# Fitting a minibinder to a Trypanosoma rhodanese-domain protein

Let us begin with a phenylalanine. It sat on a helix of our target, a rhodanese domain-containing protein from Trypanosoma, with the side chains of a 70-residue minibinder gathered around its ring. Every structure and binding effect here was computed rather than measured.

The target: MGQSTSYEELDRKRALNKFHMAALLKSKRSGKSENTFIVDVRDAFEVKRYGTIPFSVHIPSSEVRSAFRMSPTAFETKYKIRMPQASDKIVFFDQRHGRAATAVDVVEALGYRAATYFADGYNEWSKFTQGEQEEDL

The starting binder: GDFSEDEVIAIIYMAVQKIERLKRKGKWTAEARKKLGKLYPLFSELAKSYPDSEIVQNLFEEYVSLLASQ

This is the structural model for those sequences.
């Protein structure tokens, strides 16, 4: 009972849904949540074809391990944002969720303690934002 | 209630979006404010249940701000 519940609770804390993402974007638009980083791990063709989520930095999944092993100066030079500290929240996303979940495992092994992923992914995000836009009409 | 953090976020987010839509459409009437304002005691308790959730706290603050403004 307790061990099974604790394990499932930990898994859920590592995954965010579209409402979490939307709320995070609202927070960032108001100048808050500066220590929460959003990372798009899709490849360059996916980003070019479909666009990305606002406030995100693009670090393809193949680069995640090397990127988070850089010096802070090298990271900032390459990605144009300051390097997250080990205690900063990092939300990875891809088209669905597999590469993002893997990226969480990668940076956790490097000592990042608050990494998580957007489980709905860009496919669901684009549908969600389209639906909100249509309700405004 | 025993709402999970995910459920609290969804509940408060949907109310915030509803208020924003009503304001954009020019339908933020006194009646709408009264109806959505009735959620305040529930949302206050839900926010207190997750005091360390930046997302929950930010959503609740936004709800209060939107409820109070024209």

That ring was Phe19. The binder's first helix ran past it and the target's Lys26 toward an acidic patch of Glu132, Glu135 and Asp136. Its third helix met the target between Ala23 and Ser33. Each candidate was made from the best design so far, the current lead.

## Around the target's Lys26 and Ser27

The sequence containing N58A was predicted to bind far more loosely than the starting design. Asn58, on the binder's third helix, had hydrogen-bonded to the target's Ser27. Alanine could neither make that bond nor fill the space, which may explain why no reliable bound arrangement emerged.

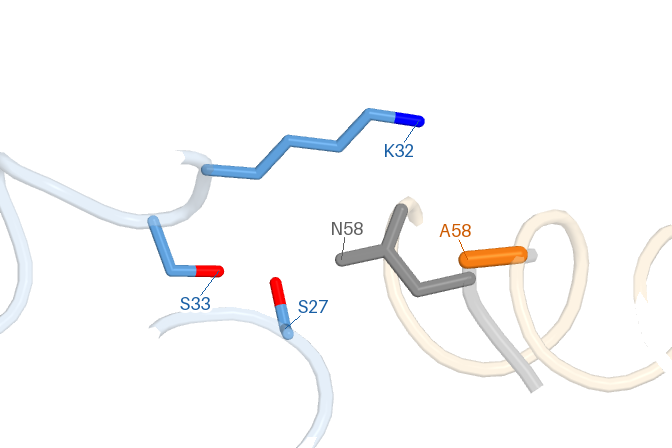
N58A near Ser27, Lys32 and Ser33, with the old side chain gray, the new one orange and target residues blue. Dashes in these pictures mark polar contacts in a single prediction; the discussion ignores those that don't recur across predictions.

The computed effect of V16I on binding was negative. On the binder's first helix, Val16 had rested against the target's Lys26, whereas isoleucine only grazed it. The larger side chain apparently fitted less well.

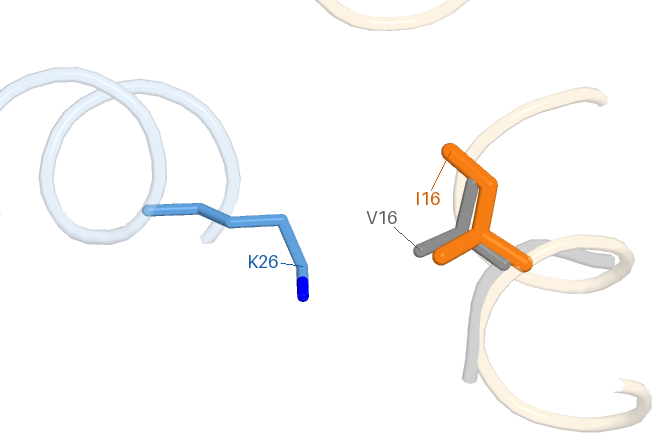
V16I beside the target's Lys26.

The variant with E20M and E54L showed greatly reduced predicted binding. The binder's Glu20 had formed a salt bridge with the target's Lys26, and Glu54 a hydrogen bond with its Ser33. Hydrophobic replacements removed both polar groups and left the placement uncertain, though I cannot say which mattered more.

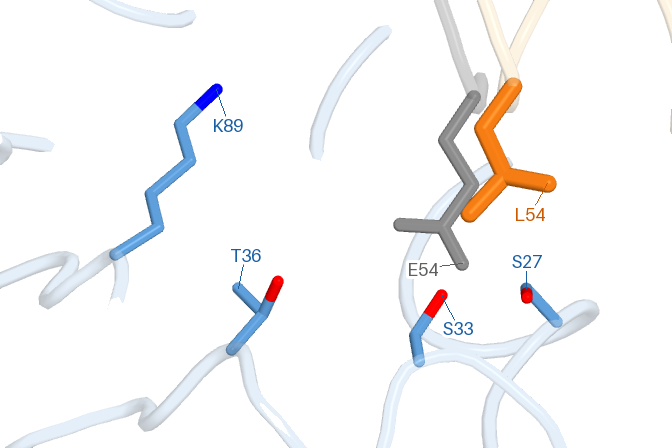
E54L among the target's Ser27, Ser33, Thr36 and Lys89.

Modeling suggested that A10L with E20K loosened binding greatly. No dependable complex emerged. Leucine added bulk where the binder's Ala10 had touched the target's Phe19, while lysine put a positive charge opposite its Lys26. Repulsion was a plausible cause, but neither replacement was tested alone.

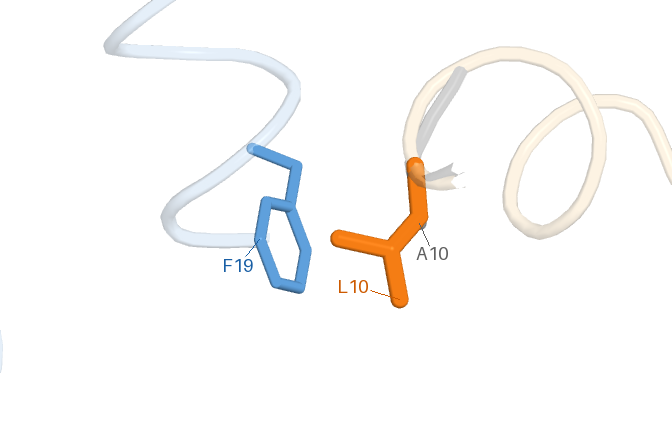
A10L beside the target's Phe19, with the variant laid onto the earlier design's pose.

## The acidic patch and the Phe19 surface

The binder was next altered by Q17E and R24A, and its predicted grip loosened. Gln17 had hydrogen-bonded to the target's Lys26 and Glu132. Glutamate made a salt bridge with the first but brought like charge near the second. Ala24 gave up the bridge to the target's Asp136, and the binder's Lys25 lost its hydrogen bond to the Glu135 backbone.

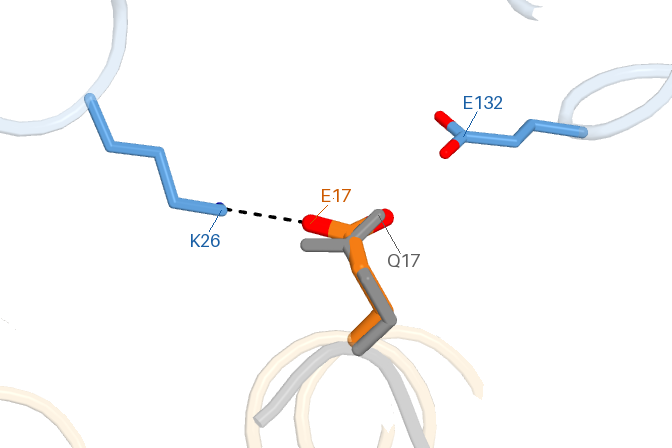
Q17E with the target's Lys26 and Glu132.

The sequence containing D6A and R21N was predicted to bind more loosely. Ala6 lost aspartate's hydrogen bond to the target's His20 and merely brushed its Asn17. Asn21 traded arginine's salt bridge with the target's Glu135 for a hydrogen bond to Asp136, and the binder's Lys25 again let go of the target backbone.

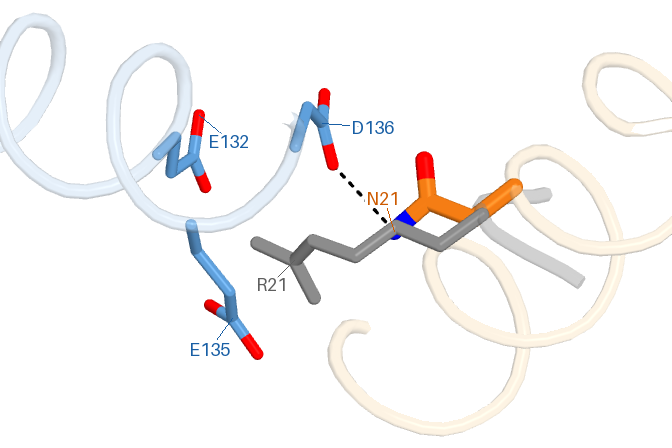
R21N facing the target's Glu132, Glu135 and Asp136.

The computed effect of Y13E with V16Q was strongly negative. The binder's Tyr13 had nestled among the target's Phe19, Ala22, Lys26 and Phe128 while hydrogen-bonding to Glu132. This candidate swapped that ring for a negative charge near an acid, also replaced the valine against Lys26, and could not be placed reliably.

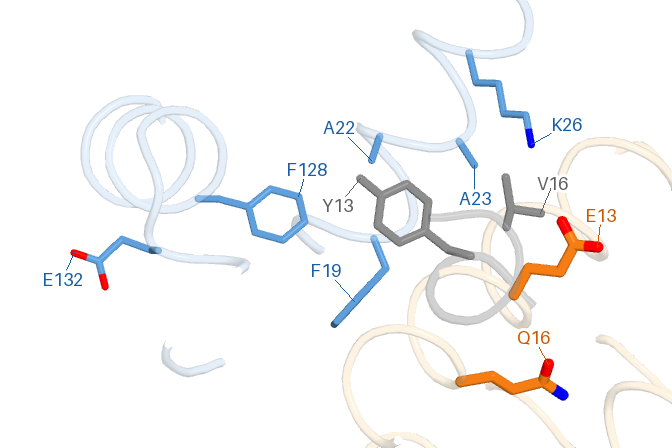
Y13E and V16Q among target residues including Phe19, Lys26, Phe128 and Glu132.

The variant with M14A and N58L showed much weaker predicted binding. Its position on the target was unresolved. Alanine shortened a side chain that had touched the target's Phe19, and leucine could not hydrogen-bond to its Ser27, so either could have contributed.

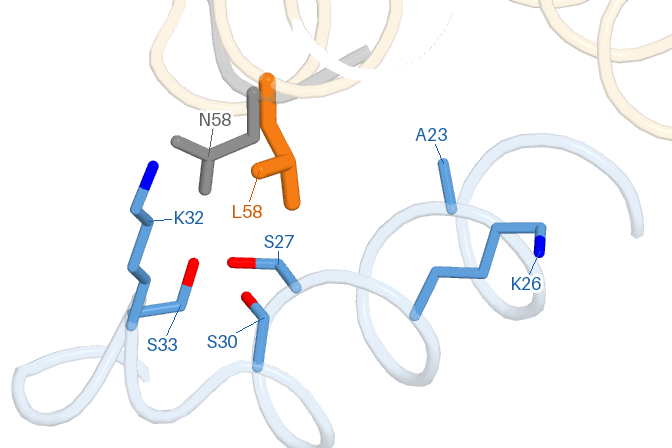
N58L near the target's Lys26, Ser27, Ser30 and Lys32.

Modeling suggested that I9Y greatly loosened binding. The binder's Ile9 had lain against the target's Phe19 and His20. Tyrosine may have been too bulky there, although no trustworthy complex was available to confirm this. The starting design remained the current lead.

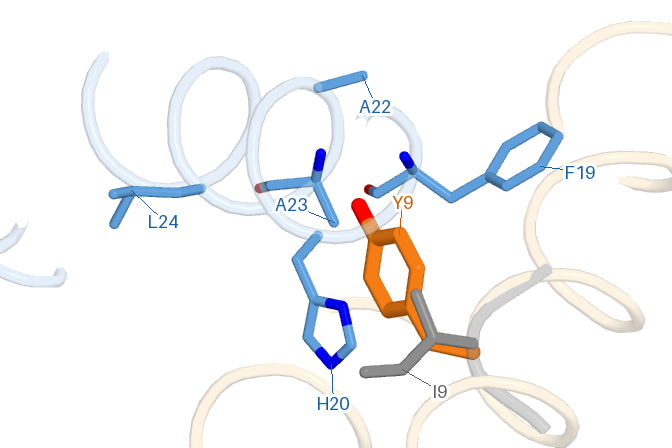
I9Y laid onto the earlier design's pose, near the target's Phe19, His20 and Ala23.

The binder was altered by G1S and M14L, and its predicted grip tightened. Position 1, in a loop, made no lasting target contact in either form, and Leu14 leaned on the target's Phe19 as methionine had. These contacts did not explain the gain. Both replacements passed into the current lead.

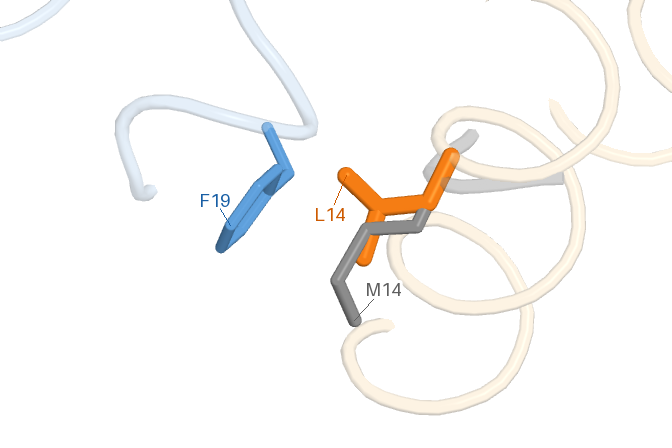
M14L beside the target's Phe19.

The sequence containing A10H and R21K was predicted to bind more loosely than this new lead. His10 still touched the target's Phe19, but the binder's Leu14 no longer did. Arg21 had by now bridged both Glu135 and Asp136 on the target, whereas the shorter lysine held only Glu135.

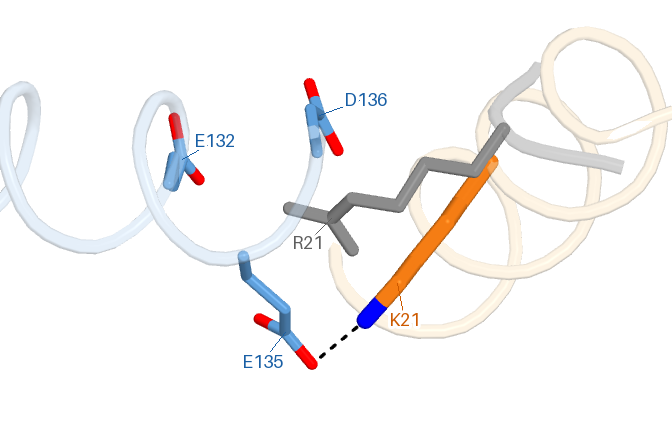
R21K facing the target's Glu132, Glu135 and Asp136.

The computed effect of Y13V with R21Y was strongly negative. Of tyrosine's target partners, Val13 kept only Phe19, while Tyr21 lay against Glu132 without arginine's salt bridges. The binder shifted: its Leu36 met the target's Leu137, but its Arg24, Glu54 and Ile55 lost contacts with Asp136, Ser33 and Ala23, respectively.

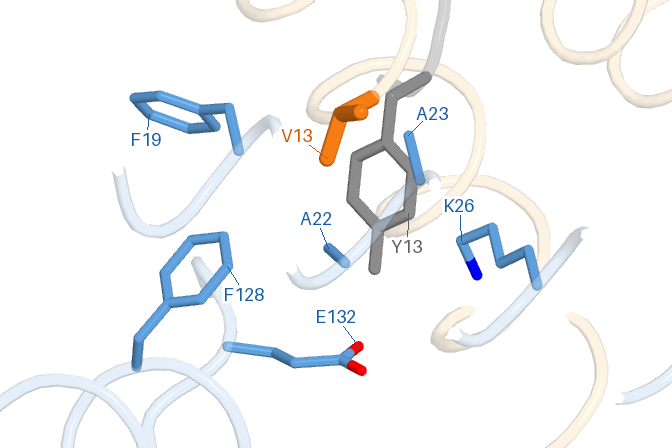
Y13V among target residues including Phe19, Ala22, Phe128 and Glu132.

The R24I variant showed reduced predicted binding. The binder's Arg24 had paired with the target's Asp136, and isoleucine found no steady partner. Because this replacement came alone, it offered cleaner evidence that the salt bridge was useful.

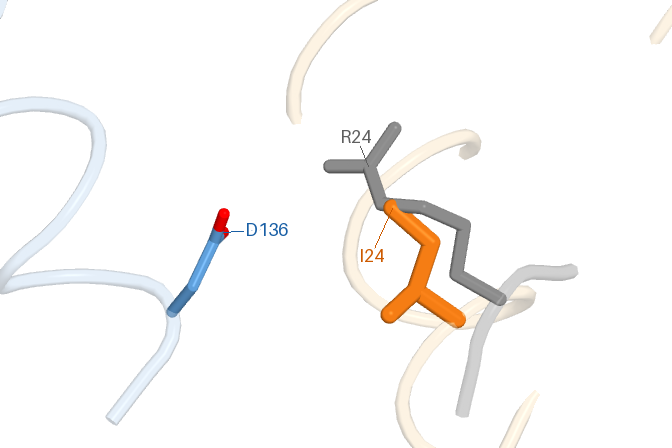
R24I near the target's Asp136.

The modeled complex suggested that A10K tightened binding, and it joined the current lead. Lysine touched the target's Phe19 as alanine had, while the binder's Arg21 lost its bridge to Asp136. Perhaps lysine's flexible hydrocarbon stem covered the ring better, but the contacts gave no clear reason.

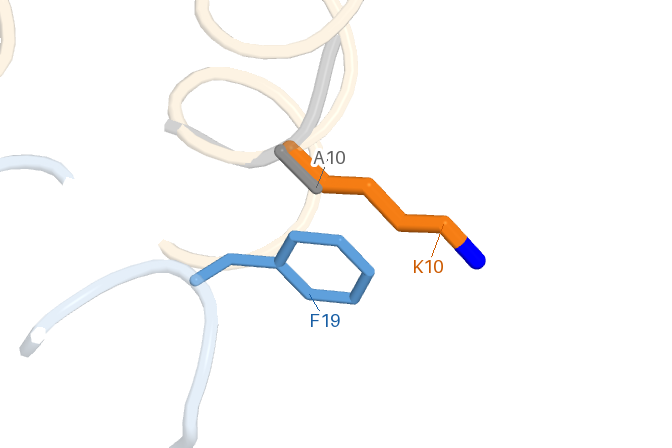
A10K beside the target's Phe19.

## The Ser27 surface and the edges of the site

The binder was altered by D6N and N58F, and its predicted grip tightened. Asn6 kept the hydrogen bond to the target's His20, added one to the Ala15 backbone and touched Asn17. Phe58 exchanged a hydrogen bond for broad contact with the target's Lys26, Ser27, Ser30 and Lys32. The binder's Tyr13 left Lys26 and Phe128 for Ala23, and its Arg21 regained the Asp136 bridge. Both replacements were carried forward, their separate contributions unknown.

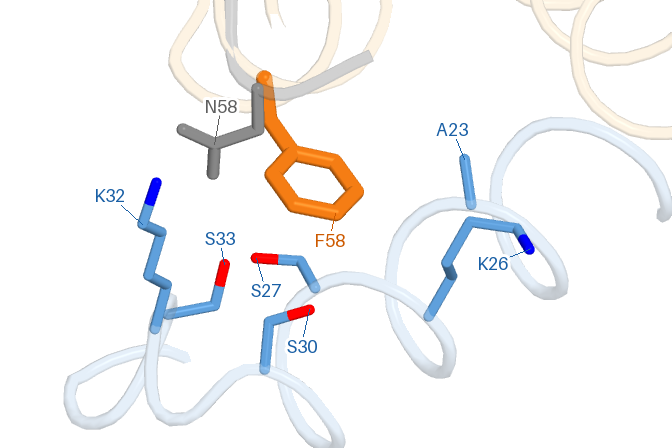
N58F among the target's Lys26, Ser27, Ser30 and Lys32.

The sequence containing F58L was predicted to bind far more loosely. Leucine reached only the target's Ser27, and the losses spread: the binder's Val16 and Gln17 released Lys26, and its Asn6 left Asn17. I would infer that leucine offered neither the ring's breadth nor asparagine's hydrogen bond.

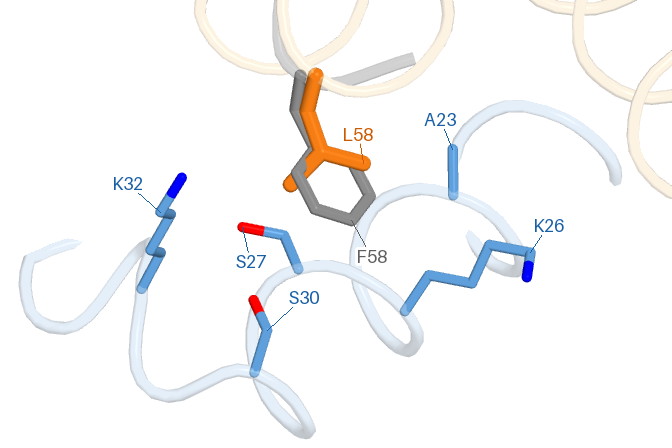
F58L near the target's Lys26, Ser27, Ser30 and Lys32.

The computed effect of R24M with F58L was strongly negative. Leu58 again touched only the target's Ser27, and the binder's Gln17 again lost its bond to Lys26. Uncharged Met24 also forfeited the salt bridge to the target's Asp136.

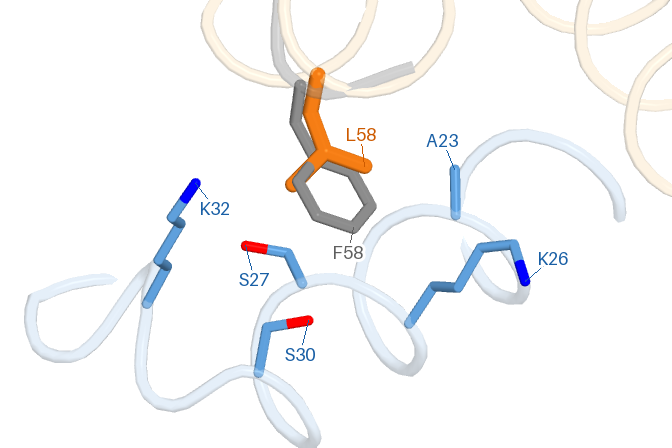
F58L with the target's Ala23, Lys26, Ser27, Ser30 and Lys32.

The variant with L14V and K25M showed essentially unchanged predicted binding. Val14 still met the target's Phe19, while Met25 only skimmed its Glu135. The binder's Ser4 and Asn6 gained hydrogen bonds to the target's Asp11, though Asn6 left Asn17. Gains and losses may have balanced, and the current lead stayed.

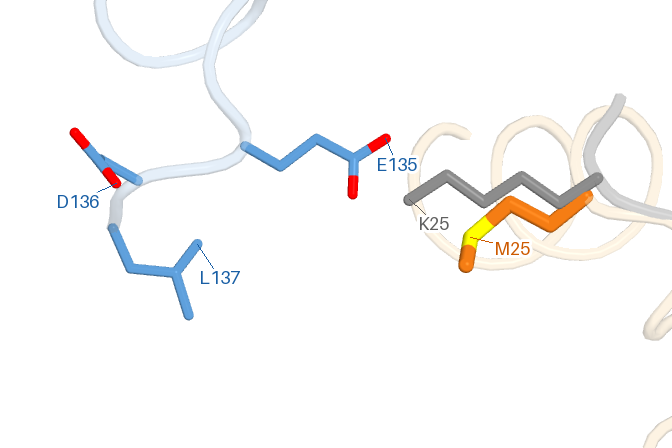
K25M near the target's Glu135, Asp136 and Leu137.

## The interface as a whole

The best design carried G1S, D6N, A10K, M14L and N58F. It was predicted to bind far better than the start, with a confidently modeled interface.

Its sequence: SDFSENEVIKIIYLAVQKIERLKRKGKWTAEARKKLGKLYPLFSELAKSYPDSEIVQFLFEEYVSLLASQ

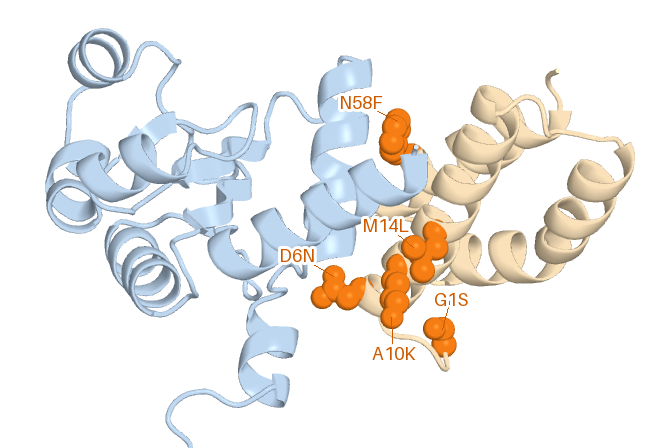
The final complex, with the target pale blue, the binder pale orange and side chains that differ from the start as orange spheres.

So what did this target want? The predictions favored two aromatic residues on the binder: Tyr13 beside the target's Phe19, hydrogen-bonded to Glu132, and Phe58 across the surface from Lys26 to Lys32. Near the target's Phe19 and His20, they favored isoleucine at binder position 9 and lysine at 10, in a design with hydrogen-bonding asparagine at 6 and an aliphatic residue at 14.

Around the target's Lys26, the favored binder kept compact Val16, neutral Gln17 and acidic Glu20, and it faced the acidic patch with arginines at 21 and 24. The evidence for positions 6, 13, 14, 17, 20 and 21 came only from paired replacements, so treat those preferences with more caution.

The predictions argued most directly against tyrosine at 9, isoleucine at 16 or 24, and alanine or leucine at 58. More tentatively, they disfavored removing the ring at 13 or setting a like charge opposite the target's Lys26 or Glu132.